# Fitting a minibinder to adenylate kinase

This site on an actinomycete adenylate kinase poses a double chemical problem. A binder has to cover an exposed patch of aromatic and aliphatic side chains, and beside it meet a surface rich in arginines, whose charged tips need partners if they are to lose their water. The candidate is an acidic, three-helix minibinder of 63 residues. All structures and outcomes here are computed predictions, plausible but not verified by measurement.

Target sequence: MKQAPVPRRQGAKPAAAMPGRGRKWDRIMIRLLIIGPPGSGKGTQAEQLARHFGIPAVSTGEIFRSNVSEETELGNQAASYLDGGDFVPDHLTNALVRDRLVDSDLQEGFLLDGYPRTAPQVQELDTMLANQGFALDAVIELHAPDAVLEQRMRRRAADQGRSDDTVDVFRRRLDLYHRETHEVVSVYAGRGILVSVDGSGEPGDITGAAITAVEKFLRGRLSGH

Starting binder: DDDDDDEAEIEKRFFRLIIKLFKDPDEDTAEELIELMSDFDGDIDLFDFADDALEYYIDKQDQ

Here is the predicted structure of the unmutated complex.
């Protein structure tokens, strides 16, 4: 007894050739940002969310470290600035992000952590994505009370055997975050793509809440088309 | 202005320490970077790169 003819391989068509229907996430080109204060566990949440959605997680710290340690042209240009040359891109961070976003592994989606941090950087990111024909799908904001964030940092420092000096640096970072980030969050909220997530619970609970909130948001956008 | 020149020198010193810590992690570099970060009121990206460099250093010590 022969089986009925096997259907063609599952959905192998390029995304550009399909209407984008089939499964809720058939869009395959999910582009996310994550924003959150220091101590929010943003890096861990970025990794878990990226894994869930099947997209690469990218952070500005990782981009910079890679360029420095691998001695890329950008990494070497950054180092030459120290030797008294005036040659440094006016916005090293922008150059690093721009260079990374054109890499082939990011063309079908990504989760970006650590950028943008300022309103001018929002405009730079808009330009970078528009040049590739892309747009952001959602911006995830983690929020938690400063006291909760500080307590987490103290617990982490104690686990790593670090002194109270790291707490003063952490408070400084919180101050800088609050001064710079509210404008960025306001812009993305005004565009209707901000997804706020309570970051004050346990890491696993935060991950579950973030996944649920982002999936609900993306589902609503797909249904509205 | 003198303040602008001082900020540029502080940022160059930050940048140098960040690069050094990524390439060749060592305790003296990490301690100097922590000291500068406590009063830093400049570029937020540079501050975040410094924080990332310190986390990288800490991870290397735990291995």
């Amino acid at each position: 007894m022969k089986q009925a003819p096997v259907p063609r391989r599952q959905g192998a068509k390029p995304a550009a050739a399909m209407p984008g229907r089939g499964r809720k996430w058939d869009r395959i080109m999910i582009r996310l940002l994550i924003i959150g204060p220091p101590g929010s566990g943003k890096g861990t949440q970025a990794e878990q969310l990226a894994r869930h959605f099947g997209i690469p997680a990218v952070s500005t710290g990782e981009i910079f470290r890679s360029n420095v340690s691998e001695e890329t042209e950008l990494g070497n240009q950054a180092a030459s600035y120290l030797d008294g040359g005036d040659f440094v891109p006016d916005h090293l961070t922008n150059a690093l992000v721009r260079d990374r976003l054109v890499d082939s592994d990011l063309q079908e989606g990504f989760l970006l952590d650590g950028y943008p941090r300022t309103a001018p950087q929002v405009q730079e990111l808009d330009t970078m994505l528009a040049n590739q024909g892309f747009a952001l799908d959602a911006v995830i904001e983690l929020h938690a009370p400063d006291a909760v964030l500080e307590q987490r940092m103290r617990r982490r420092a104690a686990d790593q055997g670090r002194s109270d000096d790291t707490v003063d640096v952490f408070r400084r970072r919180l101050d800088l975050y609050h001064r710079e980030t509210h404008e960025v969050v306001s812009v993305y909220a005004g565009r209707g793509i901000l997804v706020s997530v309570d970051g004050s619970g346990e890491p696993g609970d935060i991950t579950g809440a973030a996944i649920t909130a982002v999936e609900k948001f993306l589902r609503g956008r797909l249904s509205g088309h | 202005d003198d303040d602008d020149d001082d900020e540029a020198e502080i940022e160059k010193r930050f940048f140098r320490l960040i690069i050094k810590l990524f390439k060749d992690p060592d305790e003296d570099t990490a301690e100097e970077l922590i000291e500068l970060m406590s009063d830093f009121d400049g570029d937020i990206d540079l501050f975040d790169f410094a924080d990332d460099a310190l986390e990288y250093y800490i991870d290397k010590q735990d291995q």

At the start, the binder's first helix lies across the target's hydrophobic patch of F64, V68, Y81 and L82. Its third helix and the preceding loop face the target's R117, R172, R173 and R179. Each trial makes one substitution in the best design so far and is compared with it.

## Trial 1: A8->E

The binder's A8, in the first helix, has no steady contact with the target. Predicted binding strength for the A8->E variant is far lower than for the starting design. No reliable bound arrangement emerges, so contacts cannot explain the loss. Alanine stays.

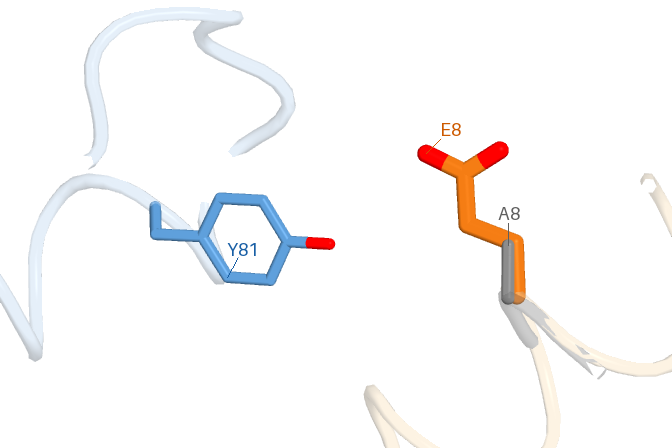
A8->E laid onto the earlier design's pose near target Y81, with the old side chain gray, the new one orange and the target's residue blue. Dashes in these pictures mark polar contacts in a single prediction; the text goes by what most predictions agree on, which may be fewer bonds.

## Trial 2: I18->V

I18, in the binder's first helix, rests against the target's F64. If the binder takes on I18->V, its engagement is predicted to be preserved. Valine, one carbon smaller, only grazes F64, which suggests that close packing here contributes little. The substitution is not carried forward.

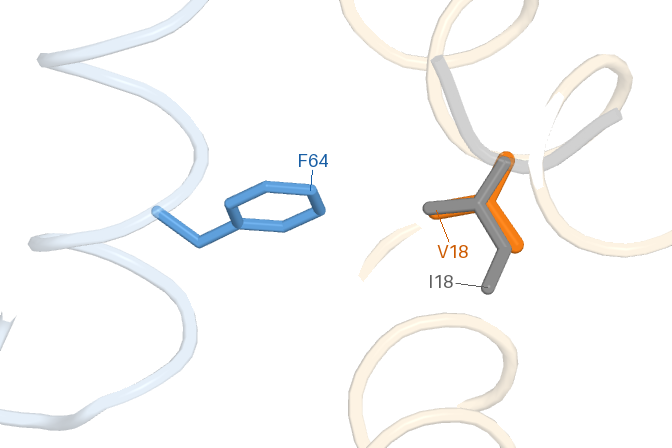
I18->V beside target F64.

## Trial 3: K12->L

The binder's K12, also in the first helix, lies against the target's Y81. K12->L is computed to be binding-neutral. Leucine keeps that contact and reaches the target's L82 too, but apparently neither the extra hydrophobic contact nor the lost charge shifts the balance. Lysine is retained.

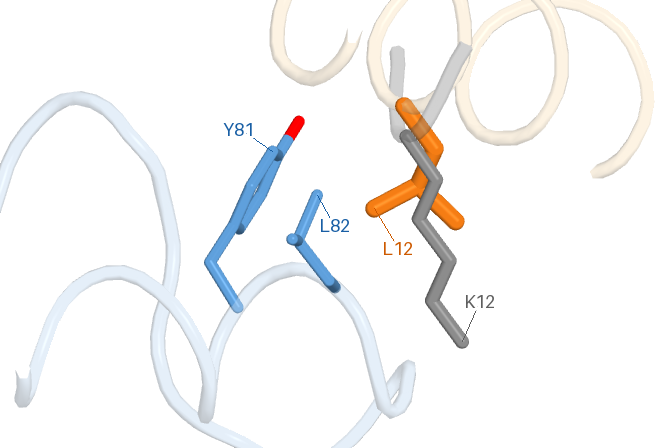
K12->L with target Y81 and L82.

## Trial 4: F40->L

F40 sits in the loop before the binder's third helix and hydrogen-bonds through its backbone to the target's R172. As for F40->L, the binder is predicted to end up binding far worse. The variant cannot be placed on the target with confidence. Leucine has the same backbone atoms, so the hydrogen bond alone is no explanation; perhaps the ring holds the loop in shape. Phenylalanine stays.

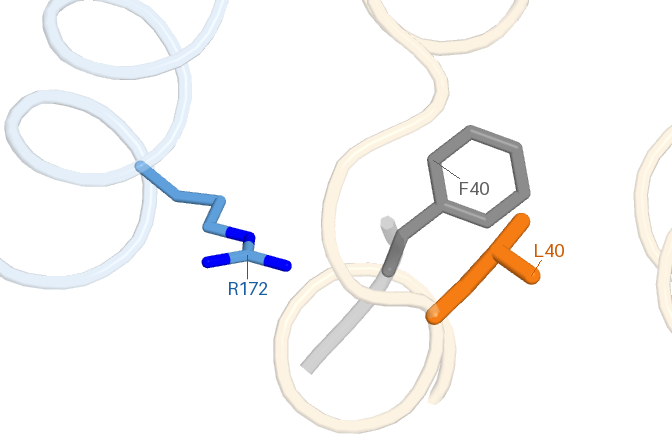
F40->L laid onto the earlier design's pose, with target R172.

## Trial 5: F49->Y

From the binder's third helix, F49 presses against the target's T60, G61 and F64. Modelled binding strength for the F49->Y variant is higher than for the best design so far.

The ring still meets T60 and F64, though no longer G61, and its new hydroxyl hydrogen-bonds to the target's T93. Tyrosine probably suits this spot because it keeps aromatic packing while finding a polar partner. Elsewhere, binder K23 gains a salt bridge to target E71, which may also help. Y49 is carried forward.

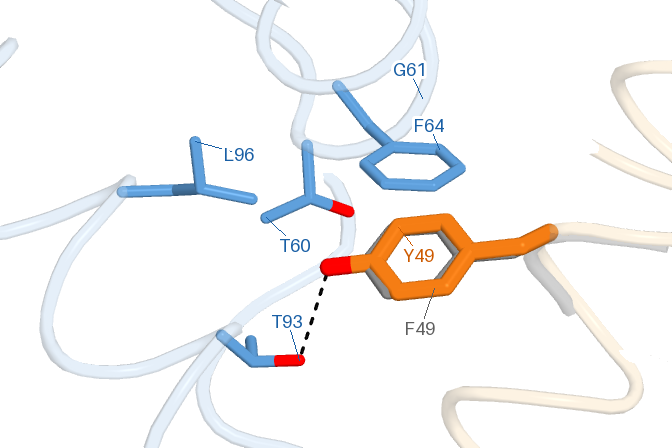
F49->Y among target T60, G61, F64, T93 and L96.

## Trial 6: F22->I

F22, late in the binder's first helix, contacts the target's F64 and R65. With F22->I, engagement is expected to be greatly enhanced.

Isoleucine keeps both neighbours and adds the target's V68 and S69. A compact, branched side chain may nest between these helical turns better than a flat ring does. The wider interface shifts as well: binder L46 meets target P89, and binder D52 forms a salt bridge with R65. Meanwhile binder I19 leaves V68, and the target's R117 loses a salt bridge with binder D45 and packing with binder D48. Some of the gain may therefore come from reseating the whole binder. I22 is carried forward alongside Y49.

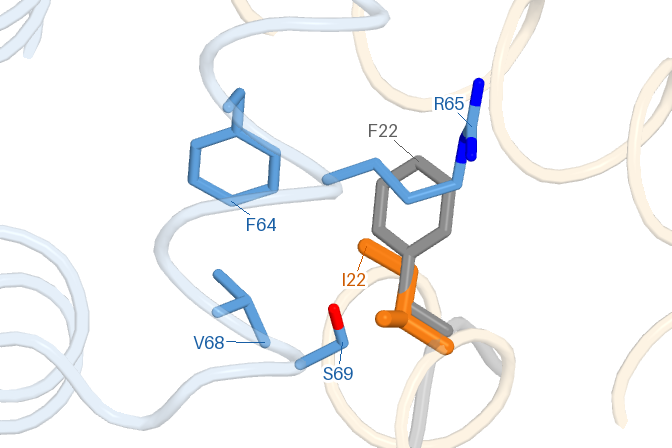
F22->I with target F64, R65, V68 and S69.

## Trial 7: E11->V

E11, in the binder's first helix, hydrogen-bonds to the target's Y81. E11->V is a large predicted loss for binding. Valine touches Y81 but cannot hydrogen-bond to its hydroxyl, and binder L46 parts from target P89. The lost bond is a likely cause, perhaps compounded by valine's modest helix propensity. Glutamate stays.

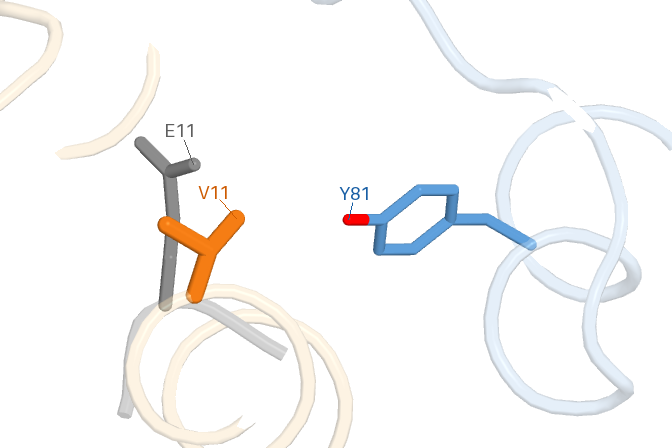
E11->V beside target Y81.

## Trial 8: K20->E

The binder's K20 is in the first helix but makes no lasting target contact. With K20->E, the modelled binder ends up binding about as well as before. Glutamate finds no partner either, although binder I19 now touches target A79. The charge reversal is presumably tolerated because it lies outside the interface. It is not adopted.

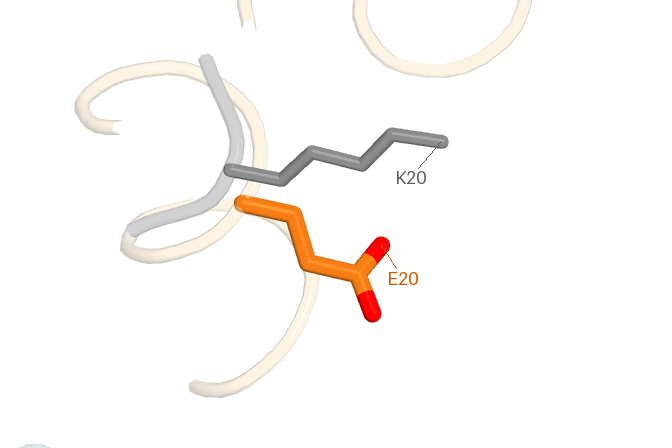
K20->E, with no target residue close enough to be drawn.

## Trial 9: I58->L

I58, toward the end of the binder's third helix, also lacks a steady target contact. Computed binding strength for the I58->L variant is level with the best design so far. Leucine reaches the target's R162, and binder I34 meets target D165, but these seem to be peripheral contacts of little value. Isoleucine remains.

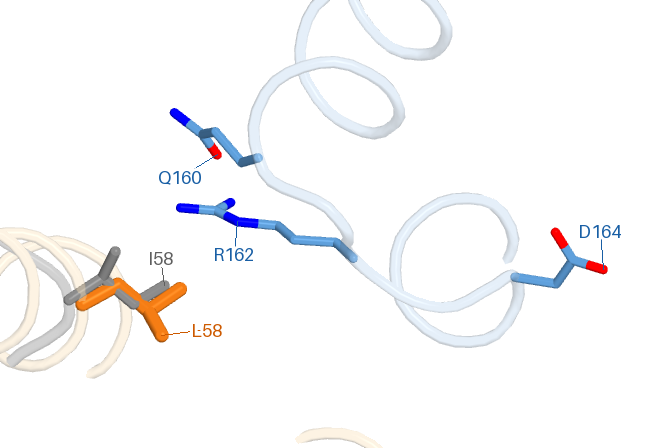
I58->L near target Q160, R162 and D164.

## Trial 10: E11->G

This substitution removes the binder's E11 side chain, the hydrogen-bond partner of target Y81. If the binder takes on E11->G, its engagement is predicted to be impaired. Glycine makes no steady target contact, while binder I19 picks up target A79.

Both glycine and valine forfeit the hydrogen bond and favor a helix less than glutamate does. Valine fares worse despite touching Y81, so hydrophobic contact appears to be no replacement. E11 is kept.

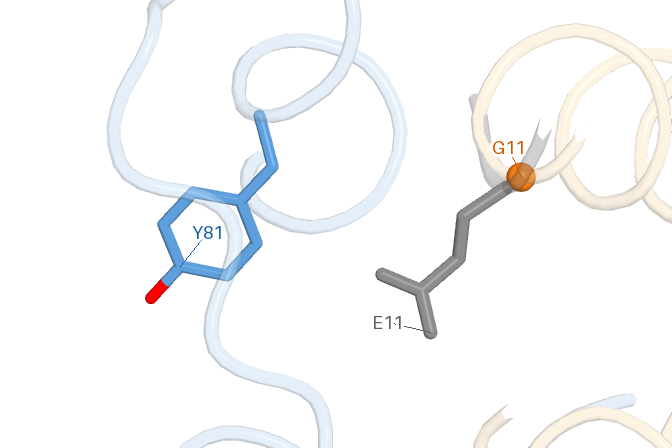
E11->G beside target Y81.

## Trial 11: F15->L

F15, in the binder's first helix, sits among the target's F64, A78, Y81 and L82. F15->L is predicted to be binding-neutral. Leucine holds on to F64 and L82 and trades the others for the target's F87. Binder I19 gains target V68 and A79, while binder L46 loses target P89. The patch seems broad enough to accept another hydrophobic shape through repacking. F15 stays.

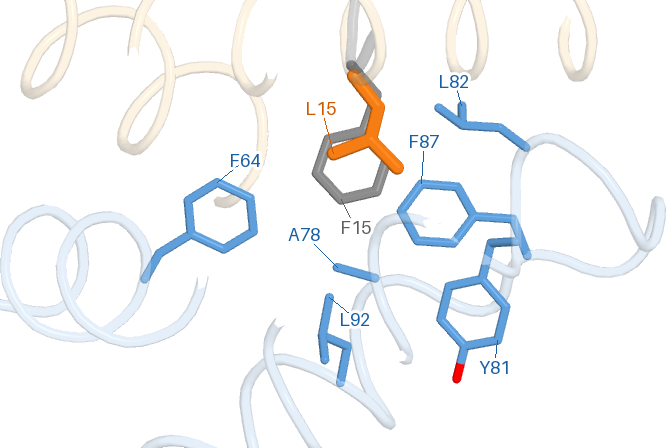
F15->L among target F64, A78, Y81, L82, F87 and L92.

## Trial 12: K23->W

At the end of the binder's first helix, K23 lies along the target's V68 and forms a salt bridge with its E71. As for K23->W, the binder is expected to end up binding far worse.

Tryptophan keeps the V68 contact but cannot pair with E71. Binder L46 and Y49 lose their respective contacts with target P89 and T60, while binder I19 and D48 gain packing on target L82 and R117. The missing charge and the added bulk may both contribute. Lysine is retained.

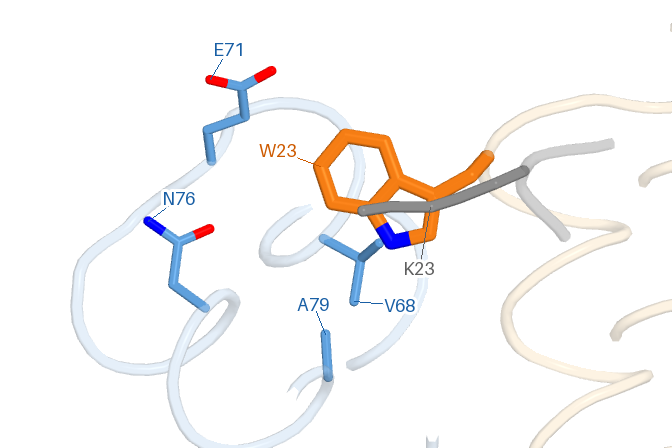
K23->W with target V68, E71, N76 and A79.

## Trial 13: I44->V

I44, at the start of the binder's third helix, fits against the target's R117, L176 and E180. Predicted binding strength for the I44->V variant is about equal to that of the best design so far. Valine no longer reaches L176 but keeps the rest, and binder I19 gains target A79. The smaller branched side chain apparently suffices, but it is not carried forward.

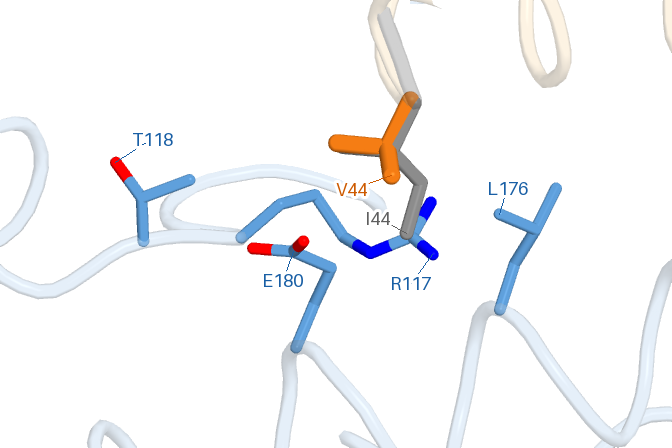
I44->V with target R117, T118, L176 and E180.

## Trial 14: F47->E

The binder's F47, in the third helix, lies against the target's R172, R173 and L176. F47->E is a large computed loss for binding, and the variant has no dependable pose. An acid might look natural beside arginines, but their long stems and flat tips also offer a packing surface, which together with L176 probably favors a ring. F47 stays.

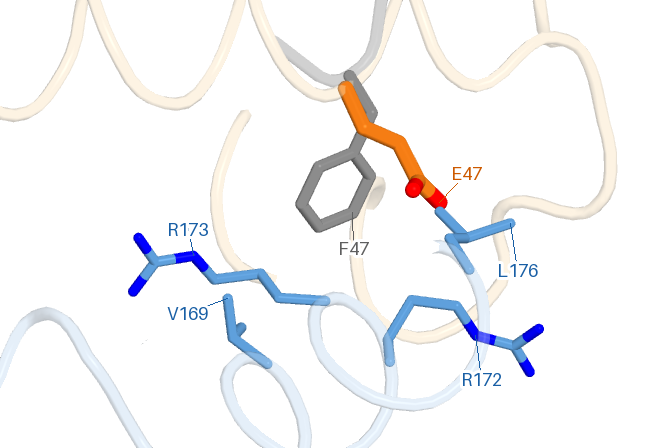
F47->E laid onto the earlier design's pose, with target V169, R172, R173 and L176.

## Trial 15: F47->Y

Here a hydroxyl is added to the binder's F47 ring, where it meets target R172, R173 and L176. With F47->Y, engagement is predicted to be severely impaired. Tyrosine keeps R173 and L176 but loses R172, and binder L46 leaves target P89. The hydroxyl gains no hydrogen bond to the target and may displace the ring. Together with the glutamate result, this suggests that the spot tolerates polar groups poorly. Phenylalanine is kept.

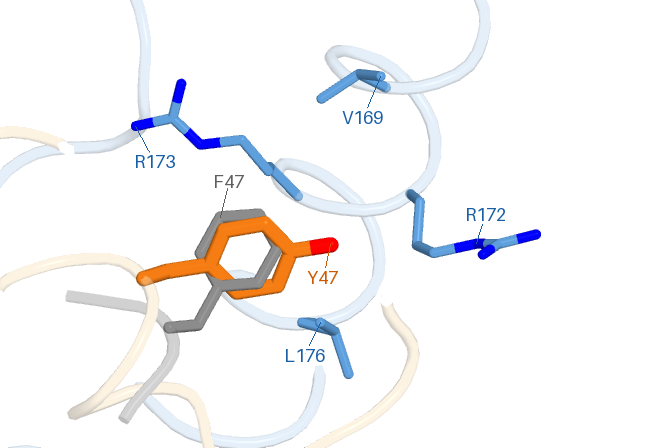
F47->Y with target V169, R172, R173 and L176.

## The design with F22->I/F49->Y

The best design overall carries F22->I/F49->Y and is predicted to bind far better than the start, with a confidently modelled interface.

Final binder: DDDDDDEAEIEKRFFRLIIKLIKDPDEDTAEELIELMSDFDGDIDLFDYADDALEYYIDKQDQ

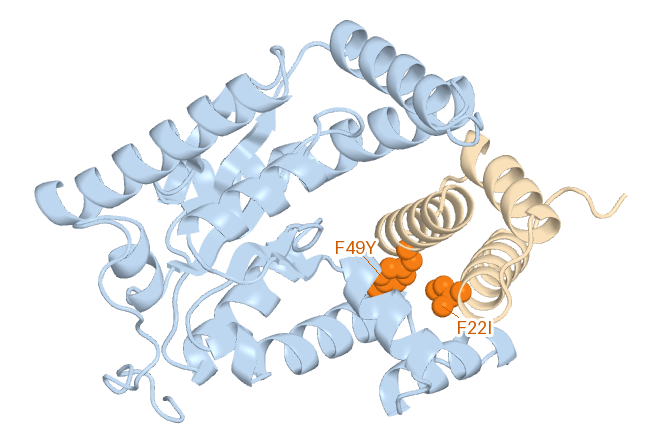
The whole final complex, with the target pale blue, the binder pale orange and the side chains that differ from the start as orange spheres.

## What this target wants from a binder

Along the binder's first helix, the predictions favor a hydrophobic face with polar anchors at either end. Isoleucine at 22 fits the target's helix around F64 and V68, E11 hydrogen-bonds to target Y81, and K23 pairs with target E71. Binder positions 15 and 18 accept somewhat smaller hydrophobic side chains, as does 44 in the third helix.

That helix's aromatic positions have distinct preferences: tyrosine at 49, where the hydroxyl reaches target T93, and phenylalanine at 47, against target R172, R173 and L176. Around them, binder D41, D48, D51 and D52 form salt bridges with target arginines, although no trial tests their worth.

The predictions argue against giving up the polar anchors at binder positions 11 and 23, or adding polarity at 47. They also favor keeping the binder's A8 and F40, a reminder that a side chain can matter without itself touching the target.